Client: The target is the bacterial flagellar protein FlgN: MSDALVDKLLESFDELDRCIAVTKEVLGNKKGVPEDVVSRVNQYSDIVSKQRSLAEELRSHITGQNWSEVARHVKLINGLSTMIRDDAQAILSGAYNTVSSEKAEELLS

The starting nanobody, numbered sequentially along its chain, is: QVKLQESGGGLVQPGESLTLSCAVSVRISGISQMGWYRQAPGKQREMVASIARSGLEIYLDSVKGRFTVSRDNTKNTVKLQMNSLKPEDTAIYYCNAAFFRRGRVEDYWGQGTQVTVSS

Predicted starting complex, target first:
Amino acid sequence: MSDALVDKLLESFDELDRCIAVTKEVLGNKKGVPEDVVSRVNQYSDIVSKQRSLAEELRSHITGQNWSEVARHVKLINGLSTMIRDDAQAILSGAYNTVSSEKAEELLS
Amino acid sequence: QVKLQESGGGLVQPGESLTLSCAVSVRISGISQMGWYRQAPGKQREMVASIARSGLEIYLDSVKGRFTVSRDNTKNTVKLQMNSLKPEDTAIYYCNAAFFRRGRVEDYWGQGTQVTVSS
């Protein structure tokens, strides 16, 4: 595993940031959006910041050949990406508040 | 209960190809990441290839360009195409499924399938 893995993950975070920005813009143009939906979307940037930190830690784990920690970080990063994309897709399609509030609290606690 | 069953391992000569397959007992569309790991005697288990629900593929540097991971949501399988096999690829290969639930990763593992590349 090399720095190319980290670069690929960082690139995917740029895509996620764009997804978040689109979601925020759509919400900003709507009235009557529940406050917990707005709060949840505003927290996505903090989650992506955590993902970036996990990806930077991978550099040390790769250098140290700690492959179990590399795998654990990648799984967590991909899980967080999946959660954000699923929630954003639900919001953009108008399906607010499926299971999203519980997920956000778990991630920030 | 999530069950993973690998198949396709065996004994081959250098330069040959194998396809590993992993049948999953639940719908794989709900799994955040699927992947293949390997462990040679006396070595740590290492991630060989992974494919995220988004389609993002990640490979161990030494297998890049030779191995391809793929998923078939219709057949509920994940596959590893292994081309240009080398003796260094000899290991037990494990299928892995990672779920993301309640803020945590939950891992499930297959029993493993032996791949032996001999000169």

Consultant: Every structure and outcome here is computed, and none rests on a binding measurement.

Client: What happens with F100I, R101E and R102L together in the binder's CDR3?

Consultant: F100 rests against the target's L76, G79, L80, M83 and L107. R101 has no lasting contact, and R102 only grazes the target's E106. This design is predicted to be very harmful, and no reliable binding pose emerges. Losing the aromatic ring or two positive charges could matter, but their effects cannot be separated.

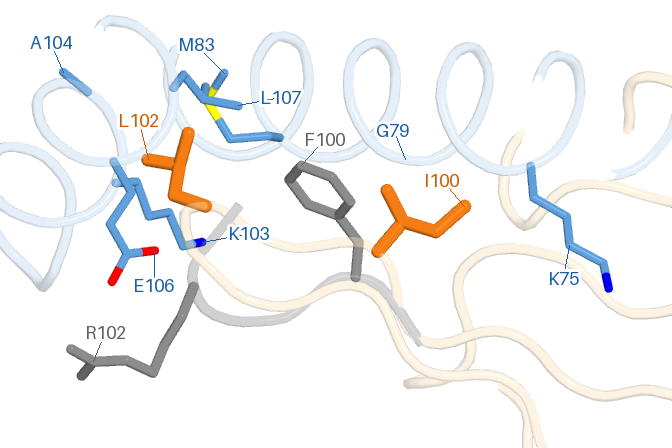
F100I and R102L overlaid on the parent's pose near the target's G79, M83, E106 and L107, with old side chains gray, new ones orange and target residues blue. Dashes in these pictures mark polar contacts in a single prediction; a bond that most other predictions lack is treated as absent in the text.

Client: How about Q33L in CDR1?

Consultant: Q33 lies against the target's K75 and hydrogen-bonds to its N78. The mutation is predicted to impair binding severely, leaving no credible pose. Leucine cannot form that hydrogen bond, which suggests that this spot needs a polar tip.

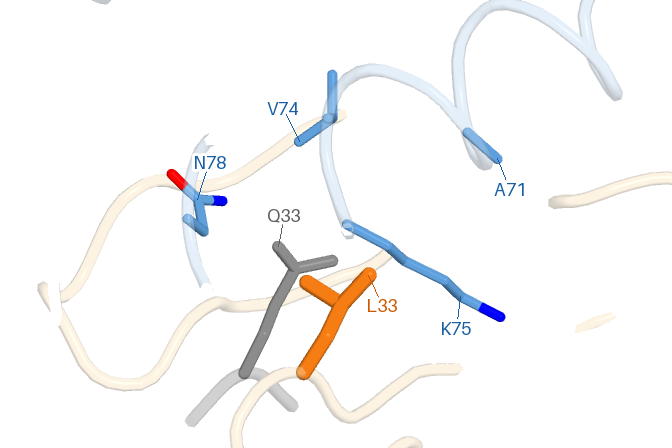
Q33L with the target's V74, K75 and N78.

Client: What does S50K do in CDR2?

Consultant: S50 just brushes the target's V74. The design underperforms badly in silico and has no dependable pose. A long, charged lysine may be hard to fit beside that nonpolar residue.

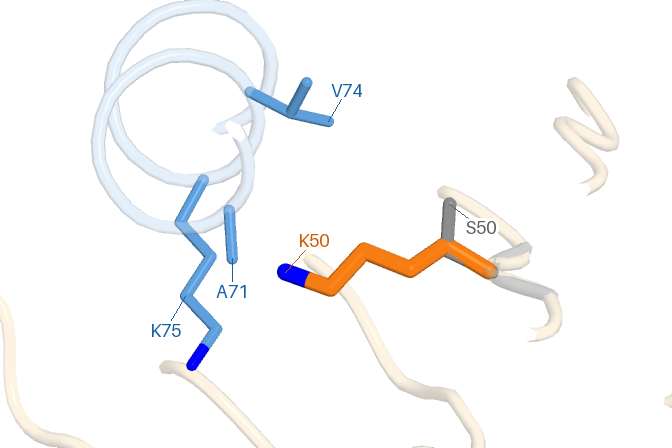
S50K overlaid on the parent's pose near the target's A71, V74 and K75.

Client: And G103A in CDR3?

Consultant: G103 makes only glancing contact with the target's E106 and L107. Adding a methyl group is predicted to be very harmful, with no convincing pose. Such light contacts do not explain this, though the loop may need a backbone shape that glycine adopts more easily.

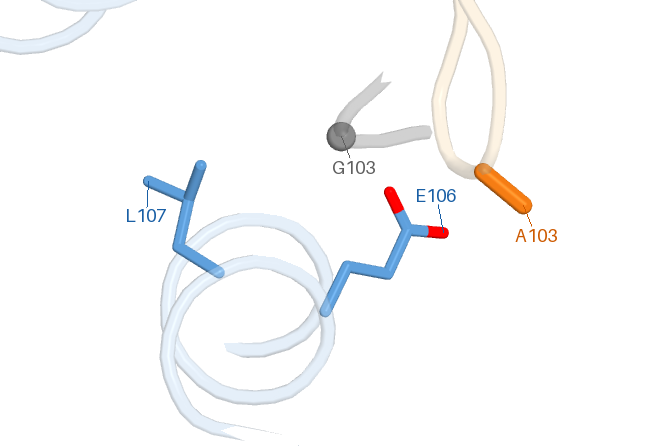
G103A overlaid on the parent's pose beside the target's E106 and L107.

Client: What about Y59E in CDR2?

Consultant: Y59 hardly reaches the target's M1. This mutation is predicted to improve binding, and the design becomes the parent. E59 forms a salt bridge with the target's K8, and the binder's L60 settles against the target's W67. The charge pair probably outweighs two losses: the binder's L56 no longer packs against K8, and its N96 drops a hydrogen bond to the target's K75.

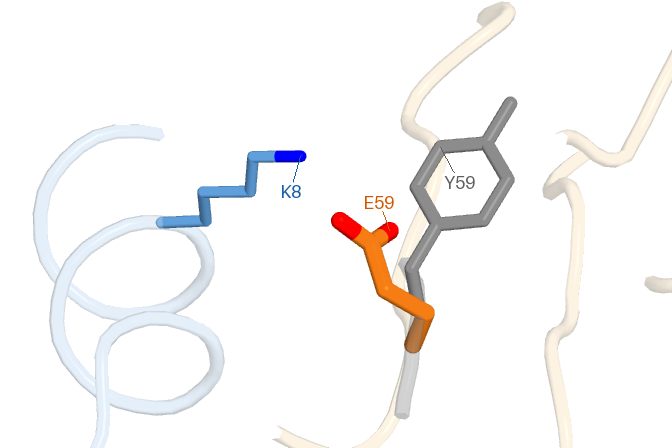
Y59E with the target's K8.

Client: How does F100L fare?

Consultant: In the parent, F100 covers the target's L76, G79, L80 and M83. The design underperforms in silico. Leucine keeps G79 and L80 but loses the other two, so in this setting the smaller side chain seems to cover the hydrophobic patch less well.

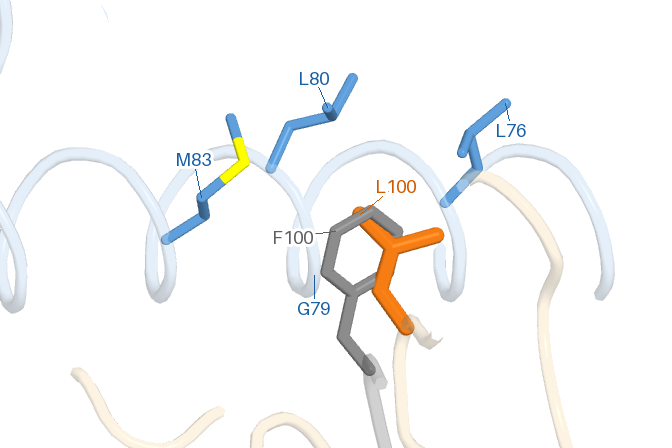
F100L with the target's L76, G79, L80 and M83.

Client: And S54N in CDR2?

Consultant: S54 sits at the fringe of the interface, skimming the target's R85. The mutation is predicted to be harmful. Asparagine touches R85 just as lightly, so the contacts offer no explanation.

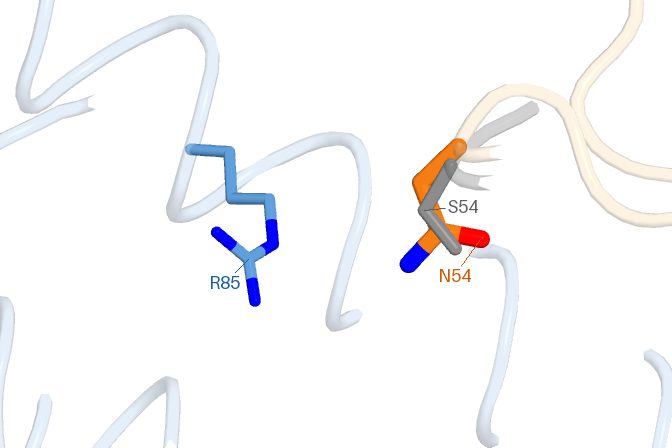
S54N with the target's R85.

Client: What comes of D107E in CDR3?

Consultant: D107 presses against the target's K75 and forms a salt bridge with it. A large loss of binding is predicted, and no reliable pose remains. Since the charge is unchanged, the extra methylene may put the carboxylate in the wrong place.

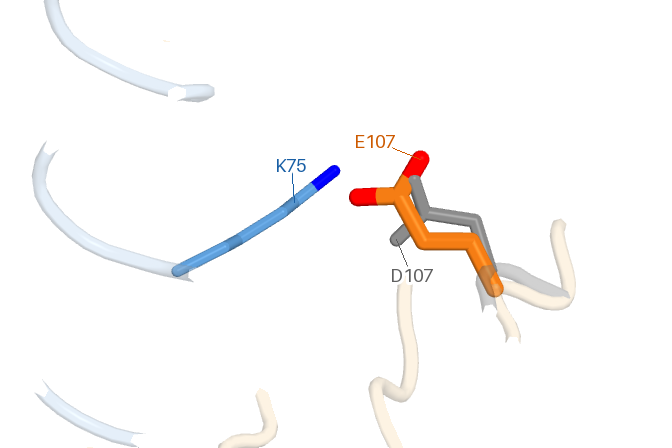
D107E overlaid on the parent's pose beside the target's K75.

Client: Suppose Q33Y, L56V and D107N come together?

Consultant: Q33 contacts the target's K75 and N78, and D107 pairs with K75. L56, in CDR2, grazes the target's K8, L9 and S12. The combination underperforms by a wide margin in silico, without a credible pose. It both adds bulk and removes a negative charge near K75, a plausible cause, though no single mutation can be blamed.

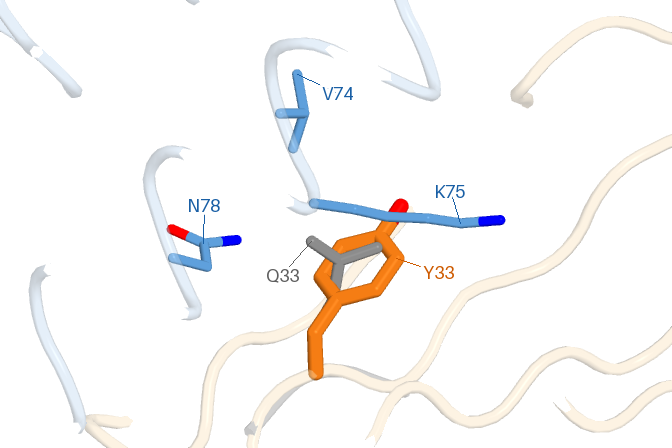
Q33Y overlaid on the parent's pose near the target's V74, K75 and N78.

Client: What about R102Y?

Consultant: R102 has no persistent contact with the target in this parent. The mutation is predicted to impair binding greatly, and the pose becomes uncertain. Direct contacts cannot account for that, but arginine might support the loop's shape or be drawn to the target's acidic residues nearby.

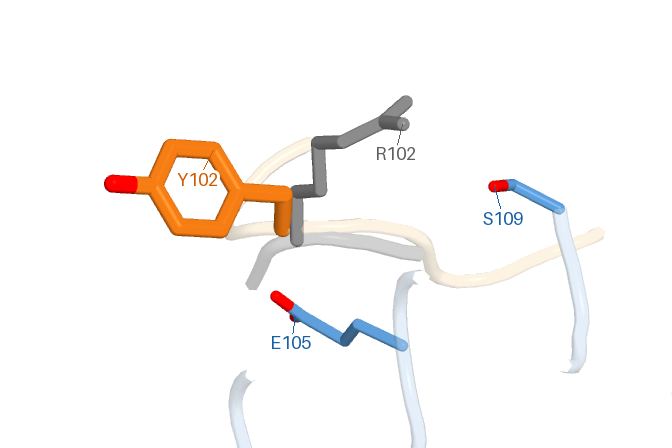
R102Y overlaid on the parent's pose near the target's E105 and S109.

Client: How do Q33E, S54N and F100L do in combination?

Consultant: Q33 lies against the target's K75 and hydrogen-bonds to N78, S54 skims its R85, and F100 covers its patch from L76 to M83. The design outperforms the parent in silico, and all three mutations are carried forward.

E33 keeps both of glutamine's contacts, N54 still skims R85, and L100 holds only G79 and L80. The binder's N96 regains its hydrogen bond to K75, while its Y37 and D107 lose packing against K75 and its R53 loses packing against the target's T82. S54N and F100L each underperform alone, so a negative charge at 33 beside K75 is a tempting explanation. However, Q33E never appears alone, and the mutations may depend on one another.

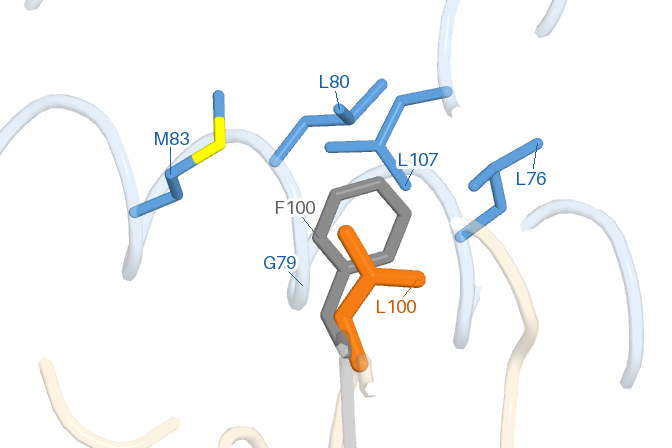
F100L with the target's L76, G79, L80, M83 and L107.

Client: What happens with S32R, I58V and L100I?

Consultant: S32, in CDR1, brushes the target's N78, G79 and T82. I58, in CDR2, rests on the target's L5 and L9, and L100 on its G79 and L80. Together the mutations are predicted to be very harmful.

The pose shifts. R32 reaches the target's T82 and M83 and forms a salt bridge with D86, V58 trades L9 for V74, and I100 trades L80 for L76. The binder's Y37 regains K75, but its E33 loses the hydrogen bond to N78 and its Q44 leaves the target's W67. The new salt bridge apparently cannot make up for the disturbance.

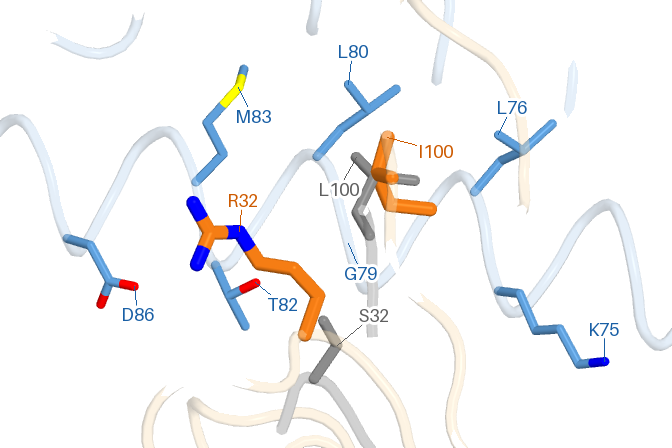
L100I and S32R with the target's L76, G79, T82, M83 and D86.

Client: And G30D, S50N and R104Y?

Consultant: G30 in CDR1 and R104 in CDR3 have no stable target contacts, and S50 grazes the target's V74. This set is predicted to impair binding. D30 and Y104 still make no lasting contact, and N50 only grazes V74, so the interface does not reveal the cause.

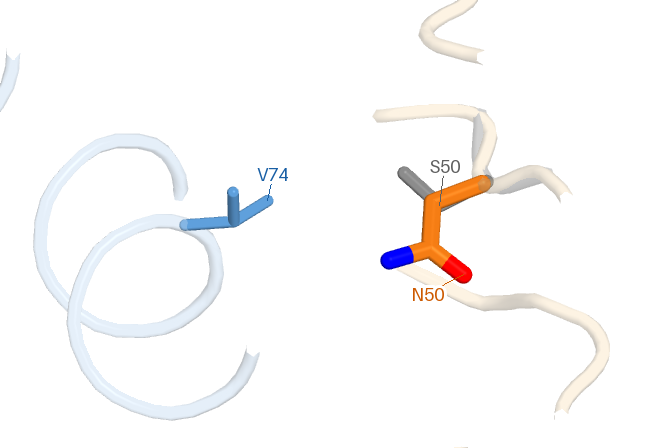
S50N with the target's V74.

Client: What does N96D do in CDR3?

Consultant: N96 hydrogen-bonds to the target's K75. The design falls far below the parent in silico. D96 does form a salt bridge with K75, but the binder's E33 loses its hydrogen bond to the target's N78. With the binder's E33 and D107 already around that lysine, a third carboxylate may crowd too much negative charge together.

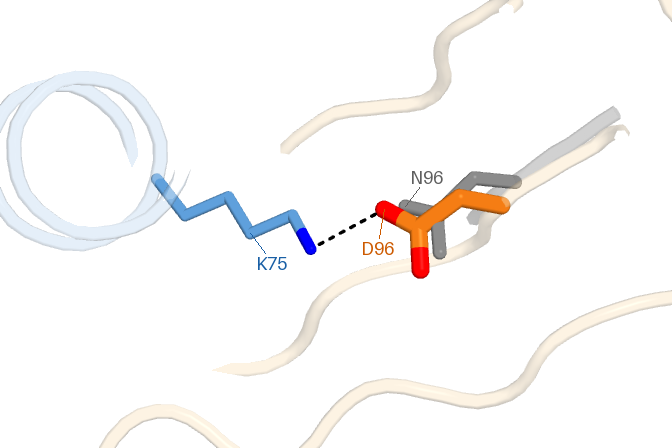
N96D with the target's K75.

Client: How about A98N, also in CDR3?

Consultant: A98 tucks against the target's K75. The mutation is predicted to be highly harmful, and no trustworthy pose results. There is probably too little room there for a larger, polar side chain.

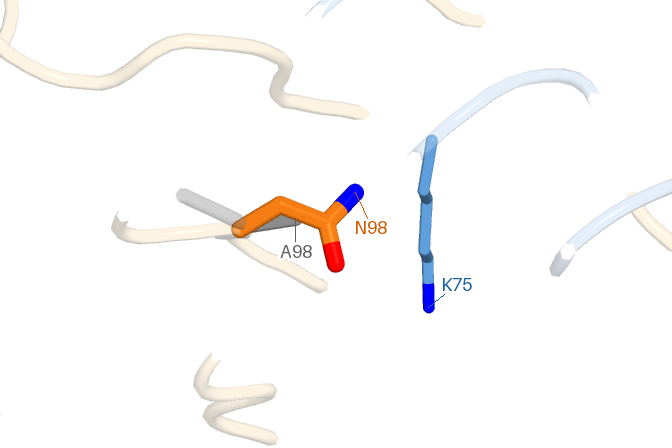
A98N overlaid on the parent's pose beside the target's K75.

Client: What about S32N, I58L and L100P together?

Consultant: S32 lightly touches the target's N78, G79 and T82, I58 sits on its L5 and L9, and L100 on its G79 and L80. The combination is predicted to be harmless but no real gain, so the parent stays.

N32 hydrogen-bonds to T82, and L58 adds the target's K8 to L5 and L9, while P100 only skims the target's K75, G79 and L107. The binder's K64 and R102 pick up the target's A4 and E106 respectively, and its E33 loses packing against K75. Gains and losses seem to cancel.

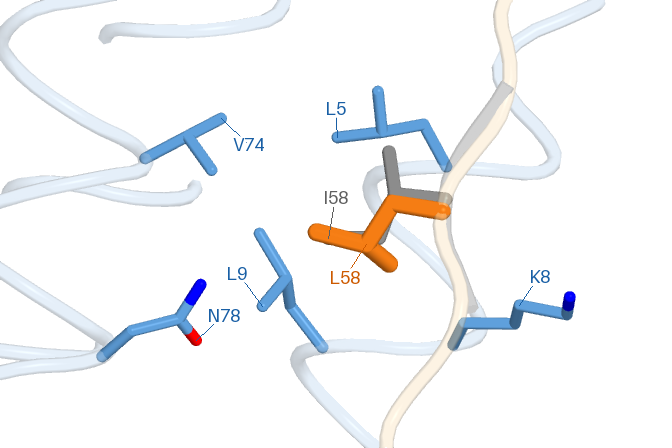
I58L with the target's L5, K8 and L9.

Client: And S50V?

Consultant: S50 is in slight contact with the target's V74. This mutation is predicted to be helpful, and the design becomes the parent. V50 lightly touches the target's V74 and N78. The contacts change little, but a compact nonpolar group may suit the space beside V74. That fits the poorer showing of lysine here, and of asparagine in a combination.

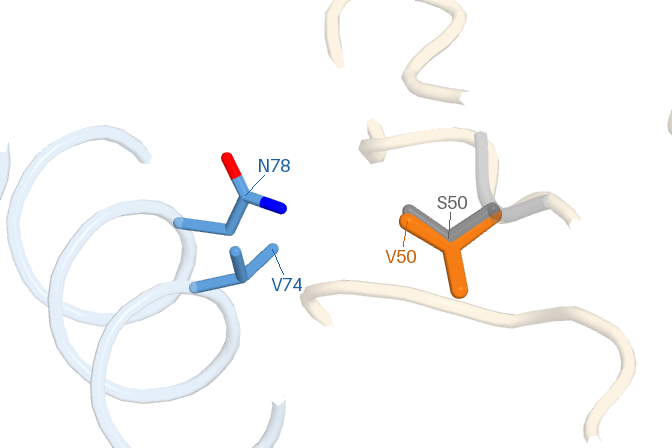
S50V with the target's V74 and N78.

Client: How do N54R, I58Q and G103A fare?

Consultant: N54 now leans on the target's R85, I58 on its L5 and L9, and G103 grazes its E106 and L107. The design is predicted to impair binding sharply and yields no reliable pose. G103A is already very harmful alone in an earlier parent. Placing arginine beside arginine and a polar amide against two leucines could add to the damage.

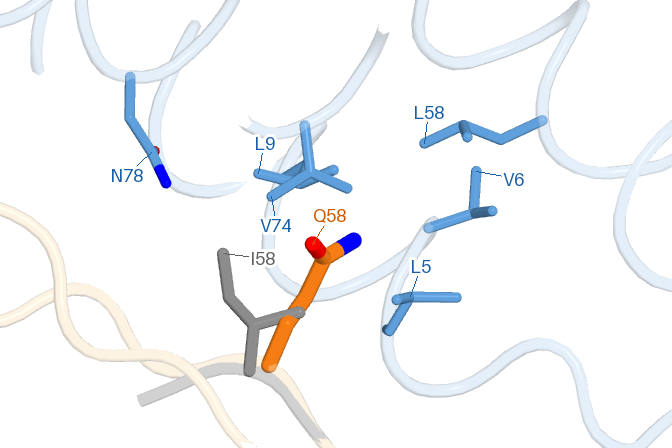
I58Q overlaid on the parent's pose near the target's L5, L9 and V74.

Client: Which design is best overall?

Consultant: The one carrying Q33E, S50V, S54N, Y59E and F100L, which has a confidently predicted interface and far outperforms the start in silico: QVKLQESGGGLVQPGESLTLSCAVSVRISGISEMGWYRQAPGKQREMVAVIARNGLEIELDSVKGRFTVSRDNTKNTVKLQMNSLKPEDTAIYYCNAAFLRRGRVEDYWGQGTQVTVSS

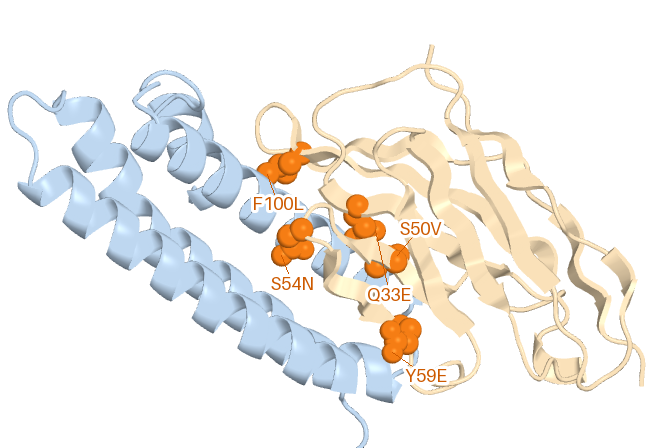
The whole final complex, with the target pale blue, the binder pale orange and side chains that differ from the start as orange spheres.

Client: So what does this target want from a binder?

Consultant: The predictions favor a closely fitted site around the target's K75. The binder supplies aspartate at 107 for a salt bridge, neutral asparagine at 96 for a hydrogen bond, and small alanine at 98, with Y37 and V105 packing alongside. Position 33 needs a polar tip that reaches the target's N78, glutamate in the best design.

Further out, they favor glutamate at binder position 59 for the target's K8 and a compact nonpolar residue at 50 near its V74. The best design also sets hydrophobic side chains at 58 against the target's L5 and L9, and at 100 against its G79, L80 and L107. The binder's R53 pairs with the target's D86, and framework residues Q44, E46 and L60 meet its W67.

The predictions argue against lengthening the binder's D107, adding an acid at 96, enlarging A98, or putting leucine at 33 or lysine at 50. They also favor keeping its R102 and G103, although both hardly touch the target.